Side-chain swaps in a minibinder against a bacterial 3D domain-containing protein

The target is a bacterial 3D domain-containing protein.

Target sequence: MKQLLAKGLLVLASFATFSTASAQFSDLIGTFRNTNYYVVLESDYASDPIDTVIRTMSGKVLAEVPSRFRAAMDIEGTGRLRDGRTVNYAGRINGEIRYWVVSSEWGLGVGSCPLIPFKSIAVDPKKIALGSIVQIDETIGMVLPDGSIHDGIWRAEDVGGAIKQDRVDLFIGLRRNSEYLVQQGIRNMKPLTIRLIAPPSPGSCVEHLMTFDDEQDSE

Starting binder sequence: SYVDLSDETLEELIKGYKDTLKEYIDNSIIVAKHPDKSHKALSEAPIASSALVIQKAEIERRLS

Predicted complex (target, then binder):
């Protein structure tokens, strides 16, 4: 008797189906090949010798770290020290990369946006405006590290040098969390379907950057 | 602010802005001219751009 659920479930499914189908049809941005990124953990290099330092802009030693950890952090922009502090790329002095401590758990994206695992994406701003709220269809129903279910909703809160045109970079917090994308069938570079849910709004963490991209304002 | 700037002097923030901006420009040129040799420049350019925003804002705040 497979029809015991039909009456109640059909009513709920009918309402949900109509809303979902209508939104998907009218709001499509396009398809975007995916990669993922994460915070670099010093603890992943615990077997390496501690043979270099990281410094503030003013030259104060922040920490003594393995050189492979520093090299990875120089590429990714954000690291987690073994003492629990999160550090971001601060800039360069005399060719040396300098760092600063940030209070956000997962570091900062563009415009000082605190990144959130499985909520933040890096985009090409010419394709997806910074501050947009989007749906990524293939992420709907994805099991998350905390056991919750992803609703498919993401925020365009970052950029990346290789994230141009039809590319998107999914922030996943930790490298091992890529297993949740694999379980959902989201392999590296698989095209994902991205739809606009809401345009950028006042009060977003990227608000100060929206005017630079929208208009050619005079200086 | 999410960034701890308490250890930074204005002088070193200004030098950092100049040095970071030079690196951003040099990396942007590498990306434009040598795309097959640009992996590090591709990585650093957007990170440097984001850092420059934070540096500039703090310099302006201290000079106001």

Every structure and every verdict on binding here comes from computation, not from experiment.

Mutant 1. Asp19Glu scores far below the starting design, which serves as the reference until a mutant beats it. In the binder's first helix, Asp19 rests against target Ile93 and hydrogen bonds to the backbone of target Asn94. Glutamate, with the same charge and an extra methylene, keeps these contacts and also reaches target Arg92 and Gly95. Elsewhere, binder Asp4 and Glu44 lose their packing with target Val101 and Tyr89, respectively. The added reach may come at the expense of the wider fit, though the contacts do not clearly explain so large a drop. Asp19 stays.

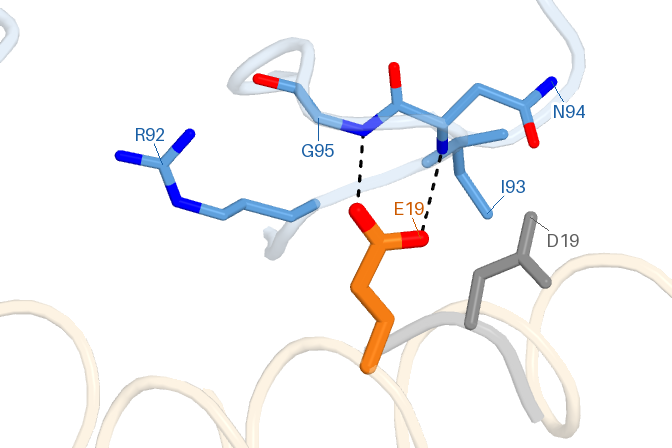
Asp19Glu beside target Arg92, Ile93, Asn94 and Gly95, with the old side chain gray, the new one orange and target residues blue. Dashes in these pictures mark polar contacts in a single prediction; the description keeps to bonds found in a majority of the models.

Mutant 2. Ile47Ser comes out behind in the prediction. From the binder's second helix, Ile47 lies against target Gly77 and Tyr89, whereas serine reaches only Tyr89. The binder shifts, making some new contacts but losing others, including the backbone hydrogen bond between its Asp4 and target Val101. A small polar side chain probably cannot cover this surface as a branched hydrocarbon does, and the swap is dropped.

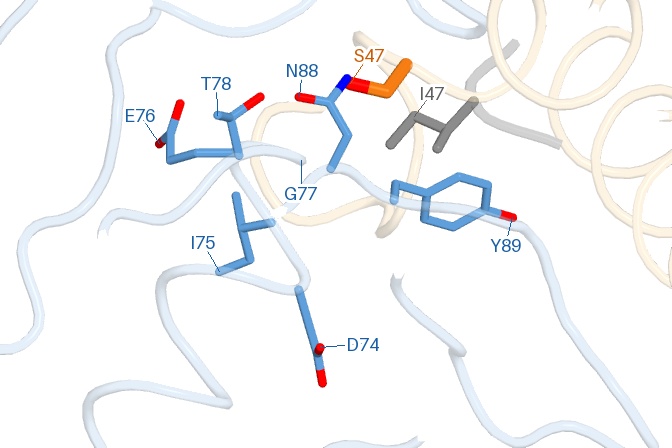
Ile47Ser with target Gly77, Tyr89 and their neighbors.

Mutant 3. Glu8His is predicted to be advantageous. Glu8, in the binder's N-terminal loop, touches target Met57 and hydrogen bonds to its backbone and to target Ser58. Histidine leans on target Thr56 instead, and the binder settles into a different position. Binder Glu12 gains a salt bridge to target Lys60, the backbone of binder Asp7 trades target Ser58 for Lys60, and binder Thr20 meets target Met57, while binder Leu5 leaves target Trp100. The benefit may owe as much to this rearrangement as to the histidine ring itself. This mutant becomes the reference.

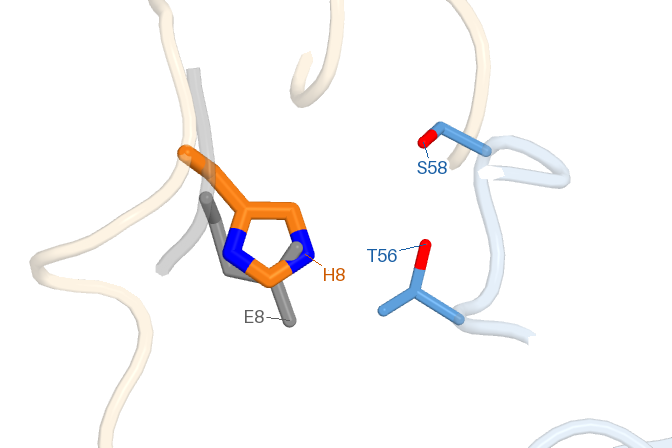
Glu8His near target Thr56 and Ser58, with the old binder laid onto the new pose.

Mutant 4. Ala45Trp scores level with the reference. Ala45, in the second helix, touches target Phe212, but tryptophan finds no consistent partner on the target. Having an aromatic residue nearby does not guarantee that a new ring will stack against it. Alanine is retained.

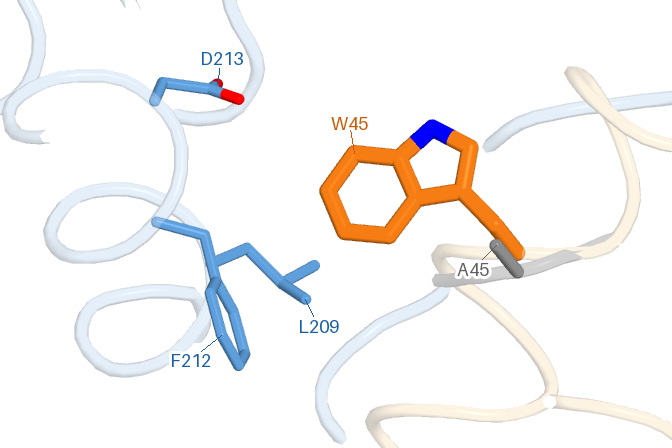
Ala45Trp with target Leu209, Phe212 and Asp213.

Mutant 5. Val53His is predicted to be tolerated, with no clear gain. At this second-helix position, both valine and histidine sit against His208 in a target helix. The polar ring adds no hydrogen bond, so it seems merely to supply the contact that valine already makes. The reference is unchanged.

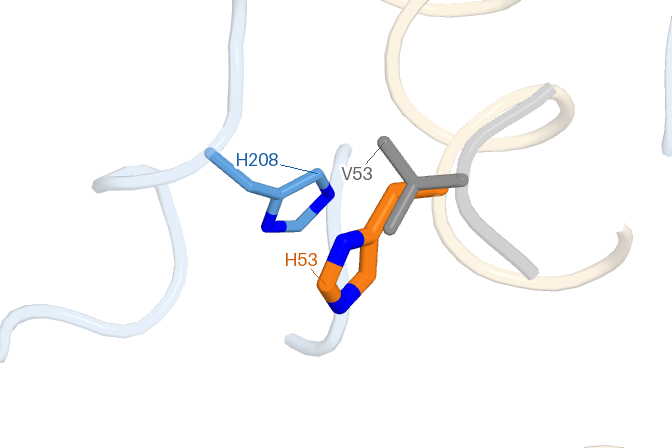
Val53His next to target His208.

Mutant 6. Val3Trp is predicted to be severely damaging. In the reference, Val3 of the N-terminal loop nestles against Trp100 on a target strand. The mutant cannot be placed reliably on the target, so its contacts are unknown. One plausible reading is that the bulky indole crowds a stretch where the neighboring binder residues, Tyr2 and Asp4, lie close along the target's backbone. Val3 stays.

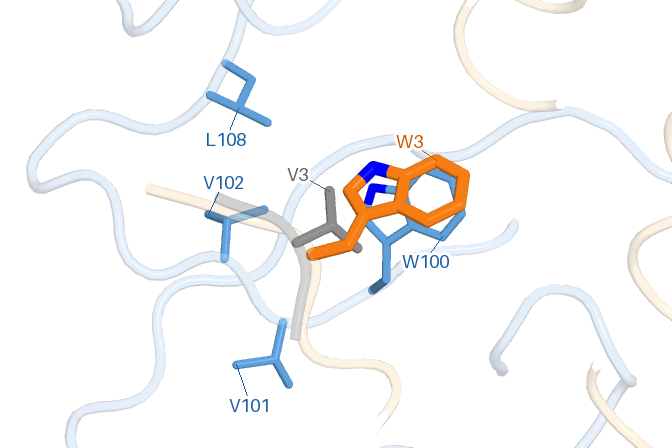
Val3Trp laid onto the earlier design's pose, among target Trp100, Val101, Val102 and Leu108.

Mutant 7. Ser43Val scores above the reference. Ser43, in the second helix, only grazes the target loop from Val159 to Gly161. Valine makes firm contact with target Val159 and Gly160, and binder His39, a helical turn away, gains a hydrogen bond to the Gly160 backbone. Replacing a hydroxyl-bearing side chain with a compact nonpolar one probably seats the helix better against this loop. Val43 joins His8 in the new reference.

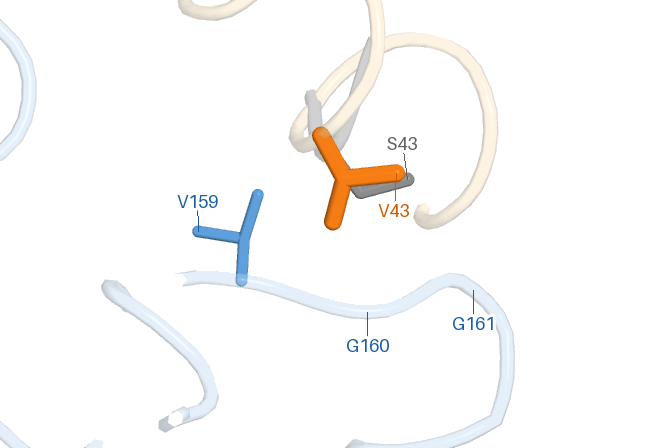
Ser43Val alongside target Val159, Gly160 and Gly161.

Mutant 8. Thr20Ala comes out about even in the prediction. Thr20, in the first helix, contacts target Met57, while the shorter alanine just brushes Met57 and Ile93. Binder Lys15 picks up target Ser58, but binder His8 leaves target Thr56 and binder Glu23 loses its hydrogen bond to the backbone of target Asn94. These contacts appear to be either minor or exchangeable. Thr20 is kept.

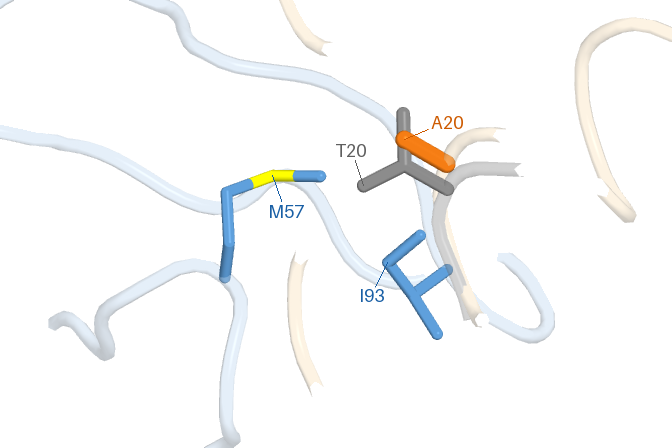
Thr20Ala with target Met57 and Ile93.

Mutant 9. Ala51Lys falls far behind in the prediction. Ala51 sets its methyl group, on the second helix, against target Trp100. With lysine there, no trustworthy arrangement of the complex emerges. The likely difficulty is that a long, charged side chain needs both room and water or a polar partner, which a close contact with an indole ring may not offer. The swap is discarded.

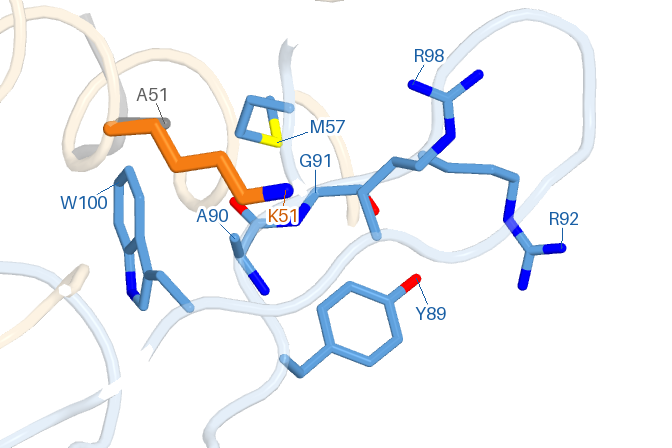
Ala51Lys laid onto the earlier design's pose, with target residues including Met57, Tyr89, Arg92, Arg98 and Trp100.

Mutant 10. Tyr2His scores about the same as the reference. Near the binder's N-terminus, Tyr2 hydrogen bonds through its backbone to target Ser103 and lies against target Ser104, Leu108 and Pro114. Histidine preserves all of this except the Ser104 contact, and farther away binder Val53 parts from target His208. Backbone bonds do not require a particular side chain, which may explain the tolerance. Tyr2 remains.

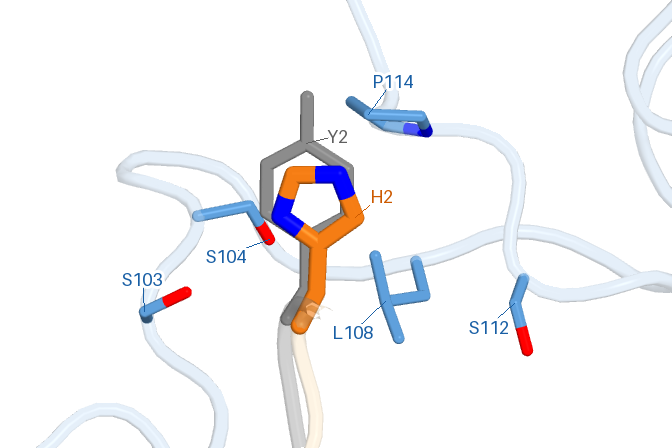
Tyr2His among target Ser103, Ser104, Leu108 and Pro114.

Mutant 11. Glu44Asp is predicted to be neutral. Glu44, in the second helix, hydrogen bonds to target Tyr89 and forms a salt bridge with target Arg92. Aspartate carries the same charge on a shorter arm and scarcely reaches either. These polar links may contribute little overall, perhaps because forming them means giving up bonds to water. The reference keeps Glu44.

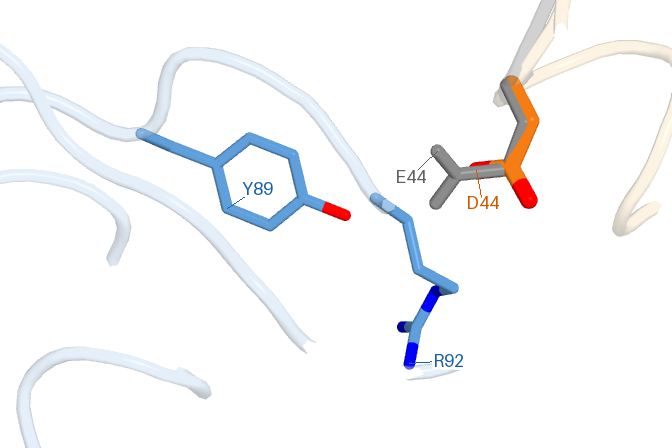
Glu44Asp with target Tyr89 and Arg92.

Mutant 12. Glu44Arg comes out neither ahead nor behind in the prediction. Arginine gives up the hydrogen bond to target Tyr89 and the salt bridge, and lies against target Arg92 despite their shared positive charge. Binder Glu23 loses its contacts with target Ile93 and Asn94, while binder Lys40 is no longer close to Arg92. One repulsion may simply replace another. The swap is not carried forward.

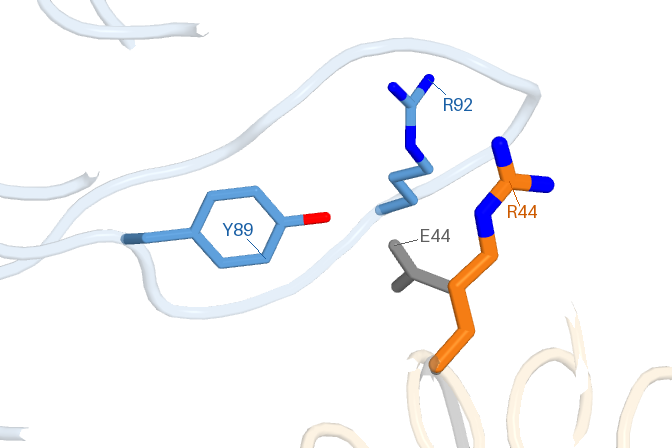
Glu44Arg beside target Tyr89 and Arg92.

Mutant 13. Leu42Phe scores on a par with the reference. Leu42, in the second helix, touches target Lys126, and the larger phenylalanine extends that contact to Pro125. However, binder Val43 and Ser50 lose their packing with target Gly160 and Gly111, respectively. The gain and the losses plausibly cancel, and Leu42 stays.

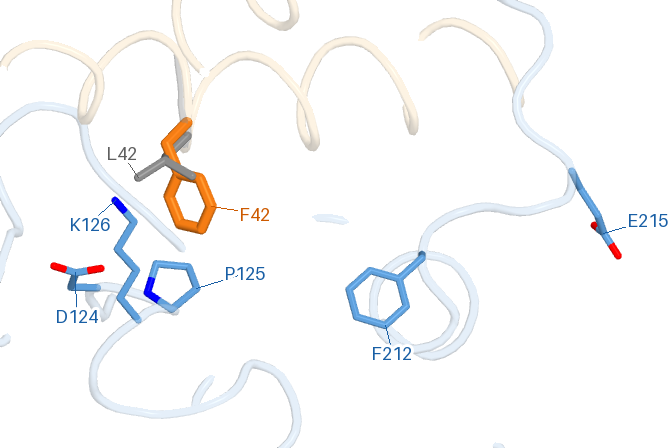
Leu42Phe near target Asp124, Pro125, Lys126 and Phe212.

Mutant 14. Tyr2Leu is predicted to be tolerated, but offers no advantage. Like histidine, leucine keeps the backbone bonds to target Ser103 and the contacts with target Leu108 and Pro114, losing only Ser104. This loop position apparently has no need of an aromatic ring. The reference stands.

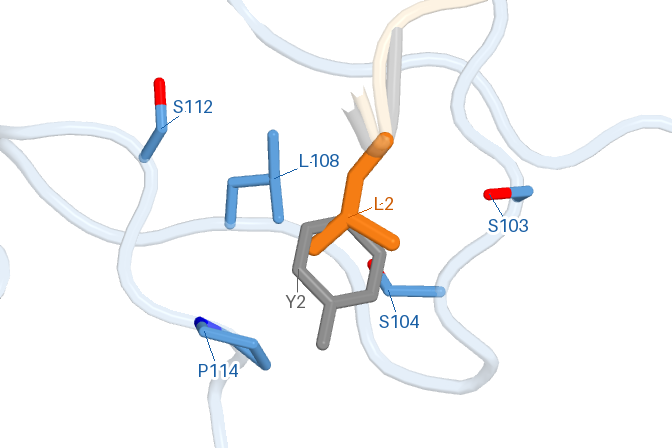
Tyr2Leu with target Ser103, Ser104, Leu108 and Pro114.

Mutant 15. Glu44Gln leaves the prediction essentially unchanged. Glutamine has the length of glutamate without its charge; it loses the bond to target Tyr89 and only skims target Arg92. Binder Ser50 also loses its packing with target Gly111. Since shortening, reversing and removing the charge-bearing group all score alike, the salt bridge at position 44 looks dispensable. With nothing gained, Glu44 remains.

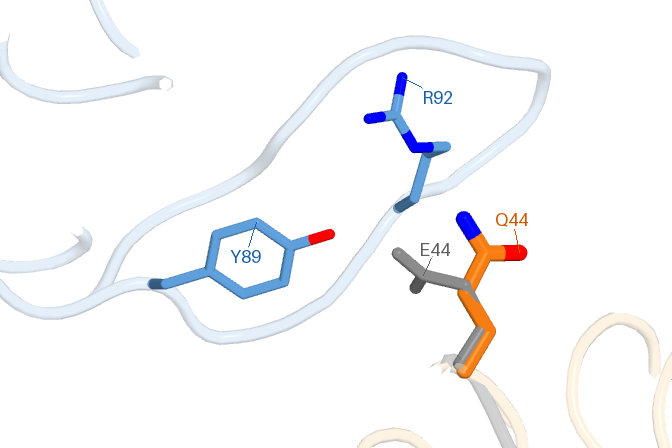
Glu44Gln next to target Tyr89 and Arg92.

Mutant 16. Pro46Ile comes out ahead in the prediction. Within the second helix, Pro46 touches only target Leu209. Isoleucine keeps that contact and extends into a hydrophobic patch formed by target Val110, Pro125 and Leu130. Binder Glu44 now rests against target Arg92 and the like-charged binder Lys40 is no longer near it, although binder Ser50 loses its packing with target Gly111. Burying more nonpolar surface is the likeliest benefit, and restoring the backbone NH that proline lacks may also steady the helix. Ile46 is carried forward.

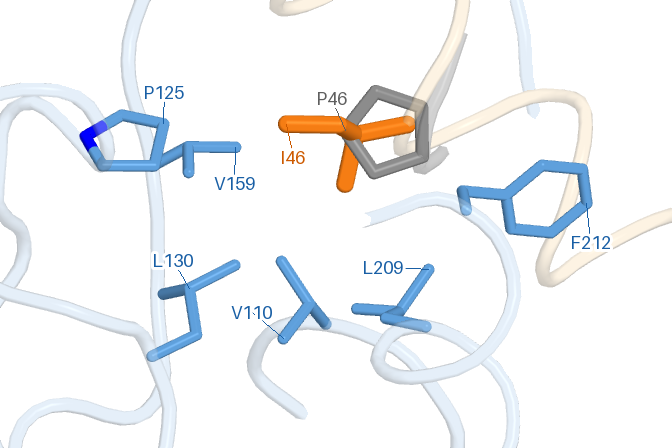
Pro46Ile among target Val110, Pro125, Leu130 and Leu209.

The best design of the series is Glu8His/Ser43Val/Pro46Ile. It scores far above the start, and its interface is predicted with confidence.

Final binder sequence: SYVDLSDHTLEELIKGYKDTLKEYIDNSIIVAKHPDKSHKALVEAIIASSALVIQKAEIERRLS

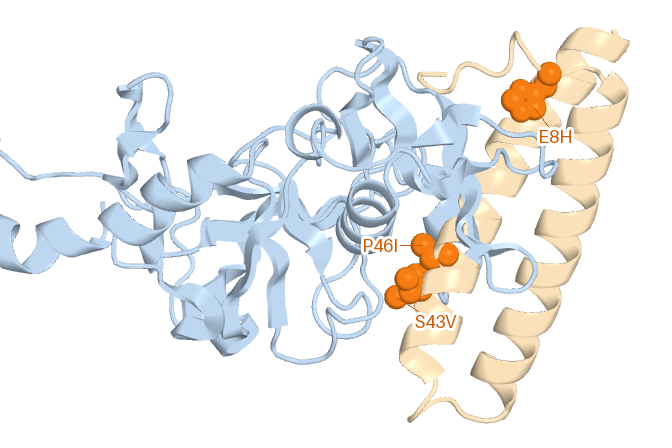
The whole final complex, with the target pale blue, the binder pale orange and the Glu8His/Ser43Val/Pro46Ile side chains as orange spheres.

Against this target, the predictions favor a second helix lined with nonpolar side chains sized to their sites. Binder Val43 suits target Val159 and Gly160, binder Ile46 covers target Val110, Pro125, Leu130 and Leu209, and binder Ile47 rests on target Tyr89. Target Trp100 appears to want small nonpolar neighbors, supplied by binder Val3 and Ala51. In the N-terminal loop, the favored design pairs the backbones of binder residues 2 and 4 with target Ser103 and Val101, and has histidine rather than glutamate at position 8.

Binder positions 2, 20, 42, 44, 45 and 53 accept the swaps tried without clear benefit. The predictions argue against tryptophan at 3, lysine at 51, serine at 47 and lengthening Asp19 to glutamate.